# An antibody Fv against a TusA family sulfurtransferase

The target is a TusA family sulfurtransferase from Reinekea, or possibly one domain of it: MSVHQNHTEQESRLRIDTKTMRCPMPLLKLKMALSQCQVGTCIELEATDAGSKKDIPAYIELTKHRLVEQRDADGVYTFCIIKGE

The starting antibody Fv is: VH: QVQLVESGGGVVKPGGSLRVSCVVSGFTFSDYLMHWVRQAPGKGLEWVSSIGLSGGFINYAESVKGRFTISRDNAKNSLYLQMNSLRAEDTAVYYCARDDFLKEGSGSLDPWGQGTLVTVSS VL: QAVVTQPPSVSGAPGQRVIISCTGSGSGNIFRKYVHWYQQLPGTAPKLLIYGDNNRASGVPDRFSGSKSGTSASLAITGLQAEDEADYYCQSGLSTGRVVFGGGTKLTVL

Here is the predicted structure of the unmutated complex.
């Protein structure tokens, strides 16, 4: 066992609800949250805008952040992103 | 002590099925992405599949897509790979590995299990 | 599709310095992510050697070092020893959880 990042042991999670928003607002809200939180923070973002299914992974691919969860349940898309450097 | 132990390897005929397992200890299993990586005899490492924290967010290498199914049971600290429609080219040592995305340098695979050998032979 | 290329072999005499290269090509910005290195001694599982481009894993001697520039990464081994004879793999990943390994480099100590 290693001594861990705070978010795995202390539940460091930031929740962002963008279910009422359209492109580009879900991605913009994600970028803003990432700029304001510490490395290792888990951001859980919910969206209903279908463009987010492509736009969020495409953006994260350009960064050192990690997409660790992506779900689609009844038209609600949930993304879990770990803040990287 | 962090440990990953694979099991379930063996000899199977082409077209057959086999399930390999990985049991983990020494860390909170549900906090980590997990991977299967294989190595054919005398060859390099080939990534096979990954699975997200809760059992979703699943990815497969194109070479196994449609034939292999990754899953996990967080209550049993266990990772699984169900392999169907096996081919000779699937012969390899199969390793499980933890994706340490929370460590500085995010995305390294550490630790690895010892591997379990799957031989597909007529 | 992302491709990571390594030379198939390198060699050096004891005490010398060797460099193993790792070059990314294909889709996306694969080397925007971190590059990691693994040592695989004969008959054993891979072990993490270098993570996050240039950080040594626990217990790894400082004669091992990593670096990255653009689409190329390097593992340098100085003071080469017989026990360094192994296969070395570089690895990068995509945000989607996919992992890409180089083809591996066999290091022979002469």
């Amino acid at each position: 066992m290693s001594v861990h990042q705070n978010h795995t042991e202390q539940e460091s999670r930031l929740r962002i609800d963008t279910k009422t928003m359209r492109c580009p607002m879900p991605l913009l809200k994600l970028k803003m949250a990432l700029s304001q939180c510490q490395v290792g923070t888990c951001i859980e973002l919910e969206a209903t805008d279908a463009g987010s299914k492509k736009d969020i992974p495409a953006y994260i691919e350009l960064t050192k952040h990690r997409l660790v969860e992506q779900r689609d349940a009844d038209g609600v898309y949930t993304f879990c992103i770990i803040k990287g450097e | 002590q962090v440990q990953l132990v694979e099991s379930g390897g063996g000899v199977v005929k082409p077209g057959g099925s086999l399930r390999v397992s990985c049991v983990v200890s020494g860390f909170t299993f549900s906090d980590y992405l997990m991977h299967w990586v294989r190595q054919a005899p005398g060859k390099g490492l080939e990534w096979v599949s990954s699975i997200g924290l809760s059992g979703g967010f699943i990815n497969y290498a194109e070479s196994v897509k449609g034939r292999f199914t990754i899953s996990r049971d967080n209550a049993k600290n266990s990772l699984y790979l169900q392999m169907n429609s096996l081919r000779a080219e699937d012969t390899a040592v199969y390793y499980c590995a933890r994706d340490d995305f929370l460590k500085e340098g995010s995305g390294s695979l550490d630790p690895w299990g010892q591997g379990t050998l799957v031989t597909v032979s007529s | 599709q992302a491709v990571v290329t390594q030379p198939p072999s390198v060699s050096g005499a004891p005490g010398q310095r060797v460099i193993i290269s790792c070059t990314g090509s294909g889709s996306g910005n694969i080397f925007r992510k971190y590059v990691h290195w693994y040592q695989q001694l004969p008959g054993t599982a891979p072990k993490l050697l270098i993570y996050g481009d240039n950080n040594r894993a626990s217990g790894v001697p400082d004669r091992f070092s990593g670096s990255k520039s653009g689409t190329s990464a390097s593992l340098a081994i100085t003071g080469l020893q017989a026990e360094d004879e192994a296969d070395y793999y570089c690895q990068s990943g995509l945000s989607t959880g996919r992992v890409v390994f180089g083809g591996g480099t066999k290091l022979t100590v002469l």

Antibody residues are marked HC for the heavy chain or LC for the light chain, and unmarked residues belong to the target. Numbering is sequential along each chain. All structures and binding effects here are computational estimates that experiments would have to confirm.

The site runs from the helical residues I60 to L62, through a loop at T63 to H65, into a strand from R66 to R71, with I82 and E85 nearby. At the start, the light chain covers the helix and loop. The heavy chain gathers hydrophobic side chains around V68, and HC D99 forms a salt bridge with R66. Each variant is compared with the parent sequence, meaning the best design so far.

## The loop and the adjoining strand

HC G26->Y / LC K33->E comes out far behind in the prediction. In the parent sequence, LC K33 lies against E61 and T63 and hydrogen bonds to the T63 backbone, while HC G26 has no lasting contact. The variant cannot be placed reliably, so its contacts are unknown. Glutamate cannot donate that hydrogen bond and may repel E61, although the tyrosine could also contribute.

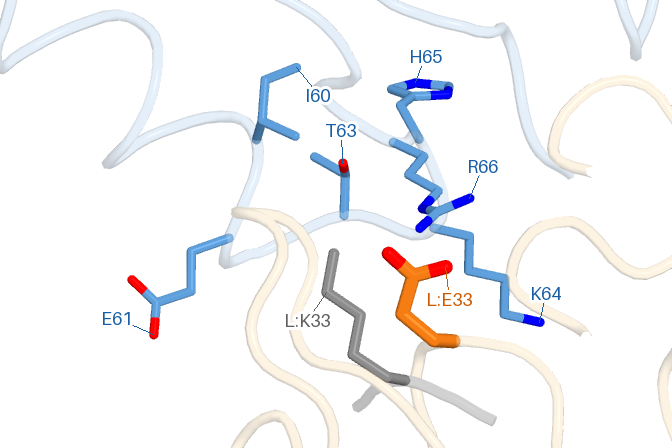
LC K33->E beside target I60, E61 and T63 to R66, with the old side chain gray, the new one orange and the target residues blue. Throughout, dashed lines are the polar contacts of just the one model drawn; only those that persist from model to model count as bonds in the text.

With HC Y32->L / HC F57->G, the prediction puts the variant behind. HC F57 spans L67 to Q70, whereas glycine only grazes the strand. The antibody shifts, and HC F101 loses its packing on R66 and V68. Neither residue at HC 32 makes steady contact, so removal of the HC 57 side chain is the likelier cause.

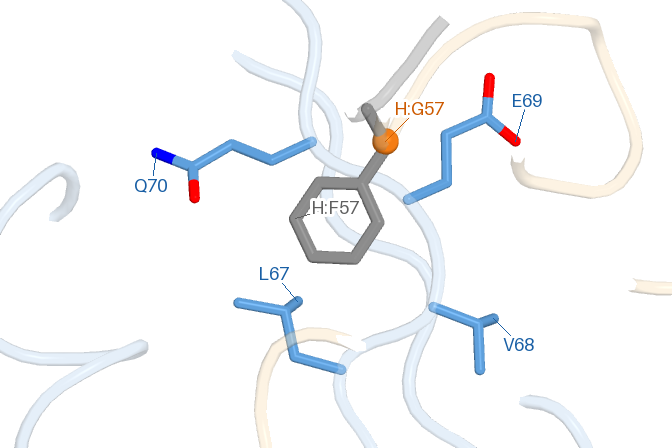
HC F57->G along target L67, V68, E69 and Q70.

HC S54->I / HC S106->R also falls behind in the prediction. Isoleucine lacks the hydroxyl through which HC S54 bonds to E69. HC R106 gains a salt bridge with E85 and LC D53 another with K64, but the pose moves and LC S95 loses its bond to the I60 backbone. The new charge pairs apparently fail to offset the losses.

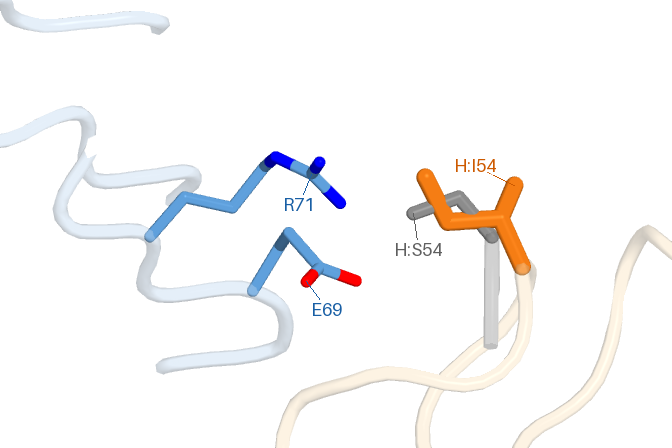
HC S54->I near target E69 and R71.

LC K33->R / LC L94->R comes out ahead in the prediction and becomes the parent sequence. Where lysine bonds to the backbone of T63 alone, LC R33 reaches those of I60, T63 and H65 and rests against K64. Arginine's several donors suit the exposed carbonyls at a helix end. LC R94 keeps the leucine's packing on E61 and adds a salt bridge. Either mutation could supply the gain, which survives a shift that breaks the bond from LC Y34 to E85.

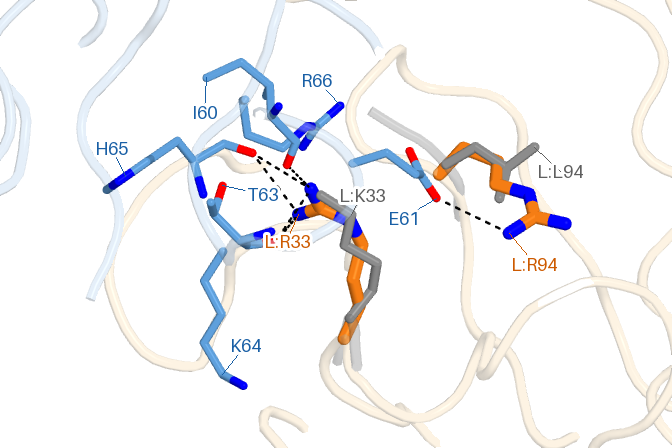
LC K33->R / LC L94->R with target I60, E61 and T63 to R66.

## Around R66 and V68

The prediction places HC L33->I / LC G97->K far behind. Both original residues only brush R66, and the variant has no dependable pose to explain the result. Lysine might crowd or repel R66, and the branching of isoleucine might disturb its own loop.

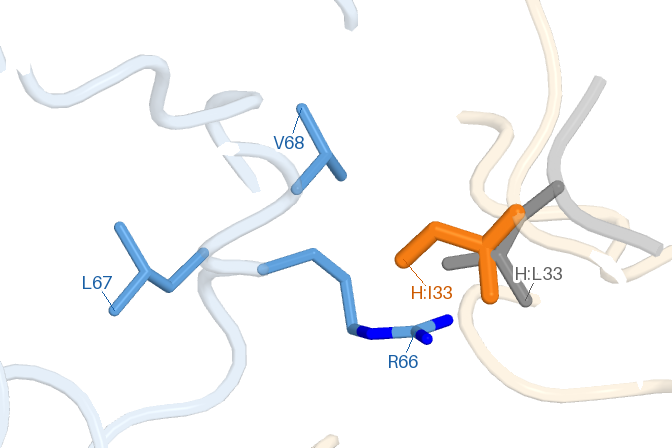
HC L33->I near target R66, L67 and V68.

HC D100->E / HC F101->M comes out about level in the prediction, and the parent sequence stays. HC E100 loses the aspartate's hydrogen bond to target H4. HC M101 keeps V68 but gives up the ring's packing on R66 and I82. New contacts from HC L53 to V68 and from HC S106 to R66 may compensate.

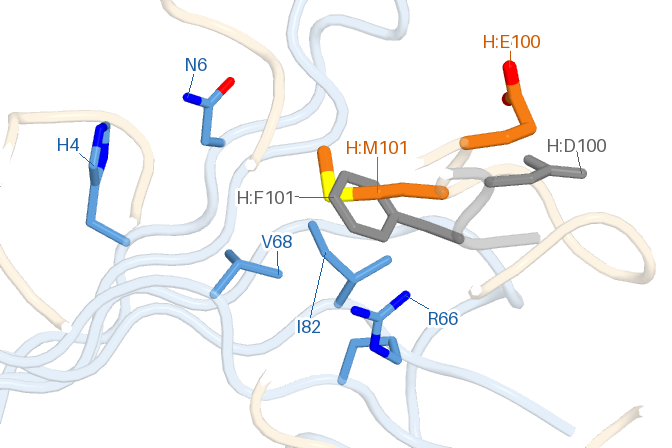
HC D100->E / HC F101->M with target H4, N6, R66, V68 and I82.

HC F57->Y / LC G97->N ends up behind in the prediction. Tyrosine retains the ring's strand contacts except V68, and LC N97, replacing a scarcely engaged glycine, hydrogen bonds to R66 and the L67 backbone. These contacts do not readily explain the result, though stripping water from the added polar groups may cost more than the bonds return.

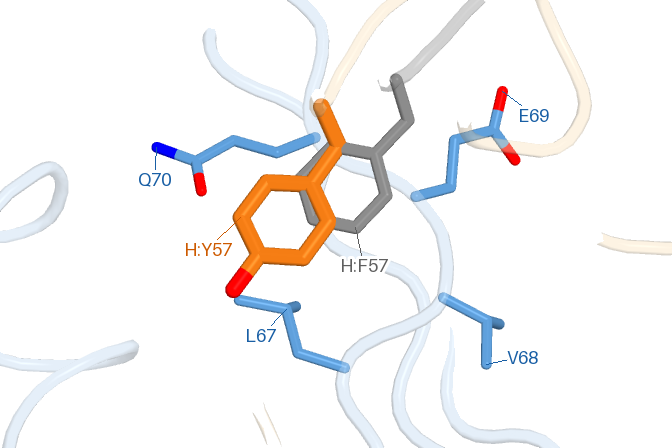
HC F57->Y beside target L67 to Q70.

For HC L102->H / HC G107->Y, predicted binding is behind that of the parent sequence. HC L102 rests on target H4, but the histidine replacing it finds no steady partner. HC Y107 presses against R66, which glycine hardly reaches, while HC F101 loses R66 in a shifted pose. The tyrosine may simply displace an existing contact.

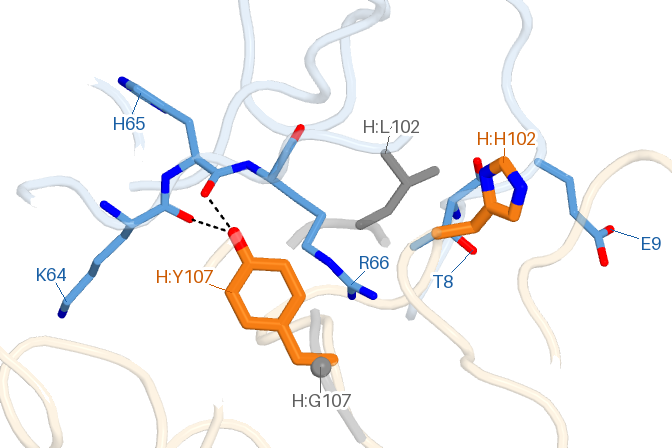
HC L102->H / HC G107->Y near target T8, E9 and K64 to R66, with the old binder laid onto the new pose.

HC F101->Q / HC S106->Y likewise comes out behind in the prediction. Glutamine retains V68 and I82 but loses R66, and HC Y106 touches the target as lightly as the serine does. A polar amide may suit this hydrophobic patch poorly. A new salt bridge from HC D31 to R13 and extra packing around V68 do not rescue the pair.

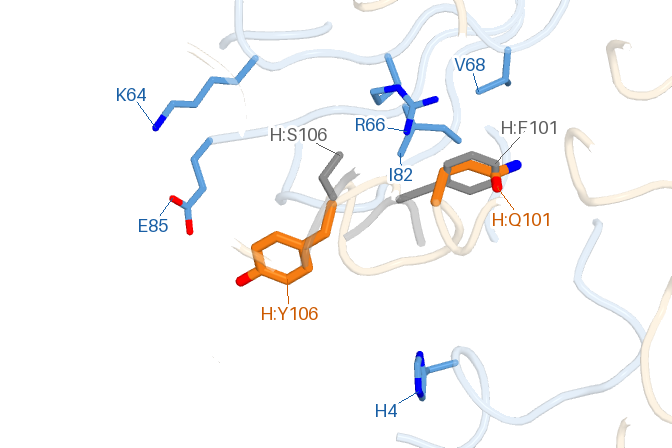
HC F101->Q / HC S106->Y with target H4, K64, R66, V68, I82 and E85.

## The acidic residues E69 and E61

HC G52->S / HC F57->L moves ahead in the prediction, and both mutations are carried forward. The glycine only skims V68, whereas HC S52 sits against E69 and hydrogen bonds to it. The HC G56 backbone also bonds to E69. HC L57 covers less than phenylalanine, keeping L67, while HC L53 gains V68 and LC T96 gains L67. A small donor and a slimmer hydrophobic residue may together let the loop settle around the carboxylate.

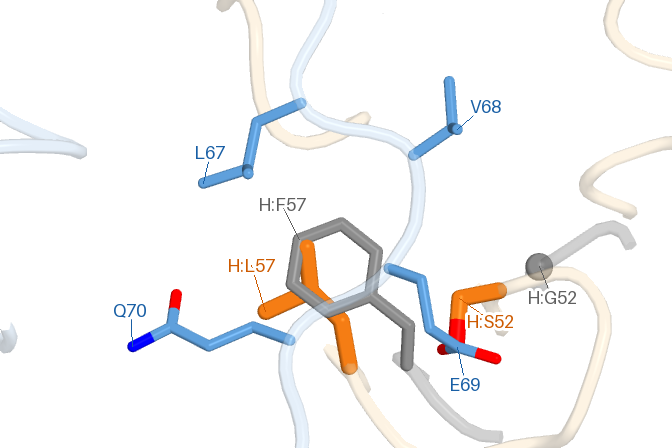
HC G52->S / HC F57->L along target L67 to Q70.

HC D100->N / LC R94->N comes out ahead again in the prediction, giving a new parent sequence. HC D100 has no steady contact by this stage, but HC N100 meets V3 and bonds to R66 through its backbone. LC N94 stays against E61 without the salt bridge, which therefore seems dispensable here. LC R32 gains a bond to the E61 backbone, and the bond from LC R33 to I60 returns. The two mutations' contributions cannot be separated.

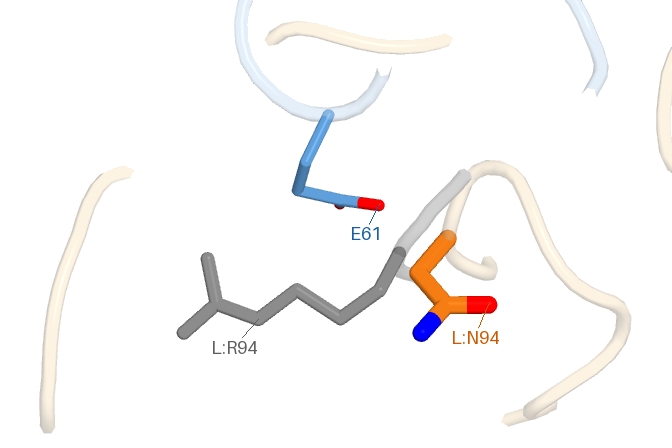
LC R94->N beside target E61.

HC S52->H / LC Y51->Q drops far behind in the prediction. HC H52 lies on V68 instead of bonding to E69, and the contacts from HC G56 to E69 and HC L57 to L67 disappear. Histidine may be too large for the serine's place. The framework mutation also removes the packing of LC Y51 on V3, so the cost may be shared.

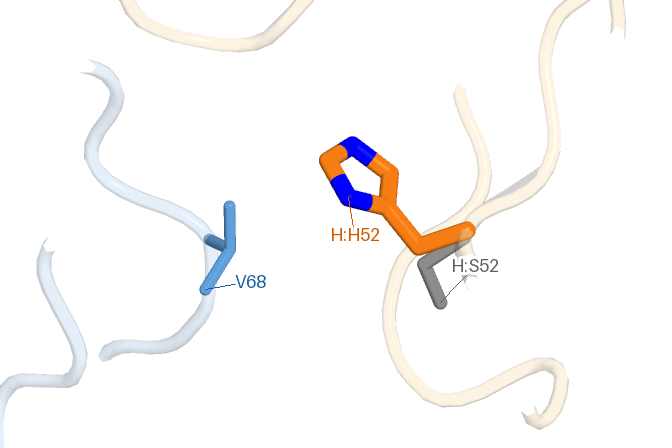
HC S52->H near target V68, with the old binder laid onto the new pose.

## The target's termini and the flanks of the site

In the prediction, HC S106->F / HC S108->T lands behind. The serines make only glancing contact, with R66 and V3 respectively. HC F106 merely brushes E85, and HC T108 has no lasting partner. The pose shifts, separating HC N100 from R66 and LC N94 from E61, which suggests an indirect cost of added bulk in this loop.

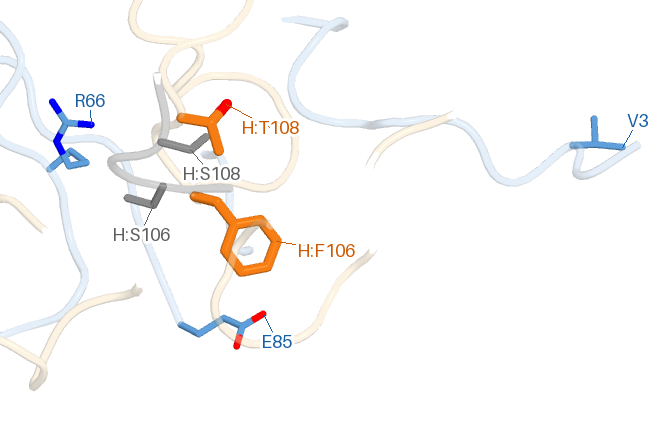
HC S106->F / HC S108->T with target V3, R66 and E85.

LC R33->L / LC N94->L comes out behind in the prediction. LC L33 lies against K64 and R66 but cannot reproduce the arginine's hydrogen bonds to the target backbone. LC L94 loses the asparagine's contact with E61, and the LC S95 backbone releases E61 as the antibody shifts. Hydrophobic packing seems a poor substitute for this polar network.

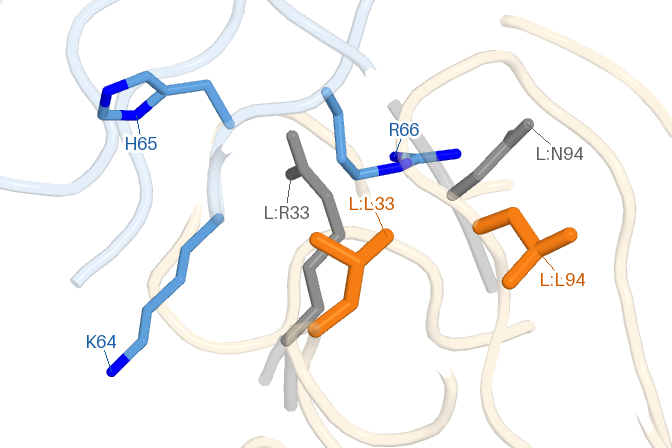
LC R33->L / LC N94->L near target K64, H65 and R66, with the old binder laid onto the new pose.

The prediction leaves HC S52->V / HC D110->P far behind. Like histidine, valine at HC 52 trades E69 for V68, and the HC G56 bond and the packing of HC L57 are again lost. Since valine is fairly small, the missing hydroxyl may matter as well as size. HC P110 meets target H4, where aspartate only grazes S2 and V3, but proline could also distort the base of its loop.

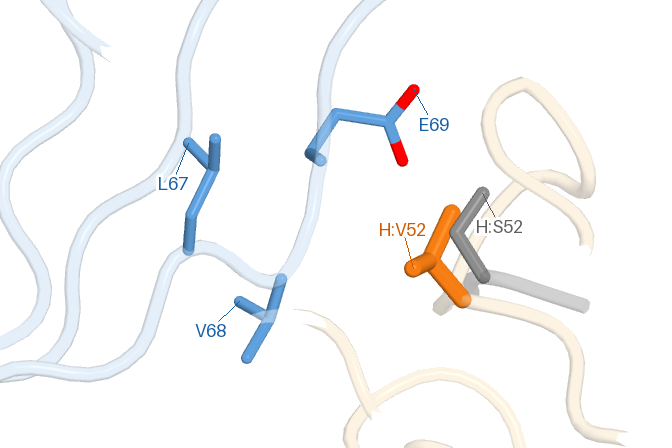
HC S52->V beside target L67, V68 and E69.

## What the site asks of a binder

The best design combines HC G52->S / HC F57->L / HC D100->N with LC K33->R / LC L94->N. It comes out far ahead of the start in the prediction, with a confidently modelled interface.

Its sequence is: VH: QVQLVESGGGVVKPGGSLRVSCVVSGFTFSDYLMHWVRQAPGKGLEWVSSISLSGGLINYAESVKGRFTISRDNAKNSLYLQMNSLRAEDTAVYYCARDNFLKEGSGSLDPWGQGTLVTVSS VL: QAVVTQPPSVSGAPGQRVIISCTGSGSGNIFRRYVHWYQQLPGTAPKLLIYGDNNRASGVPDRFSGSKSGTSASLAITGLQAEDEADYYCQSGNSTGRVVFGGGTKLTVL

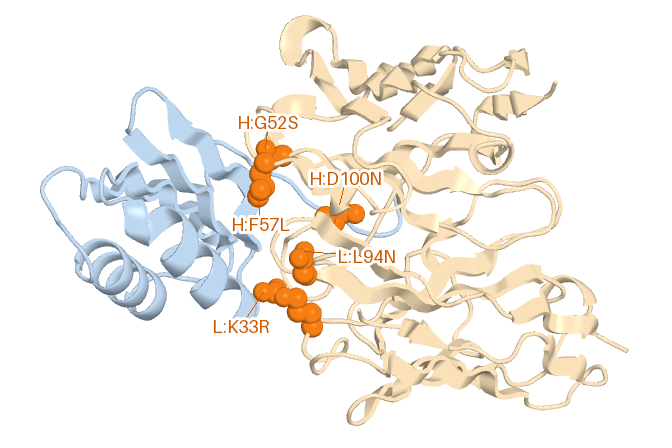
The final complex, with the target pale blue, the binder pale orange and the side chains that differ from the start as orange spheres.

The predictions favor hydrogen bond donors on both flanks of a hydrophobic center. At the helix end, LC R33 engages the backbone of I60, T63 and H65, while LC R32, LC N94 and LC S95 surround E61 without needing a salt bridge. On the strand, small serines at HC 52 and HC 54 join the HC G56 backbone in holding E69.

Between these flanks, the favored side chains are mostly nonpolar: leucines at HC 33 and HC 53 on V68, leucine at HC 57 on L67 and Q70, and phenylalanine at HC 101 across R66, V68 and I82, with methionine tolerated there in one pairing. HC D99 pairs with R66, while HC N100 and LC Y51 cover V3.

The predictions disfavor variants that replace the serines facing E69, remove the side chain at HC 57, put glutamate or leucine at LC 33, or enlarge LC G97, HC S106 or HC G107. Because the mutations come in pairs, each of these preferences remains an inference.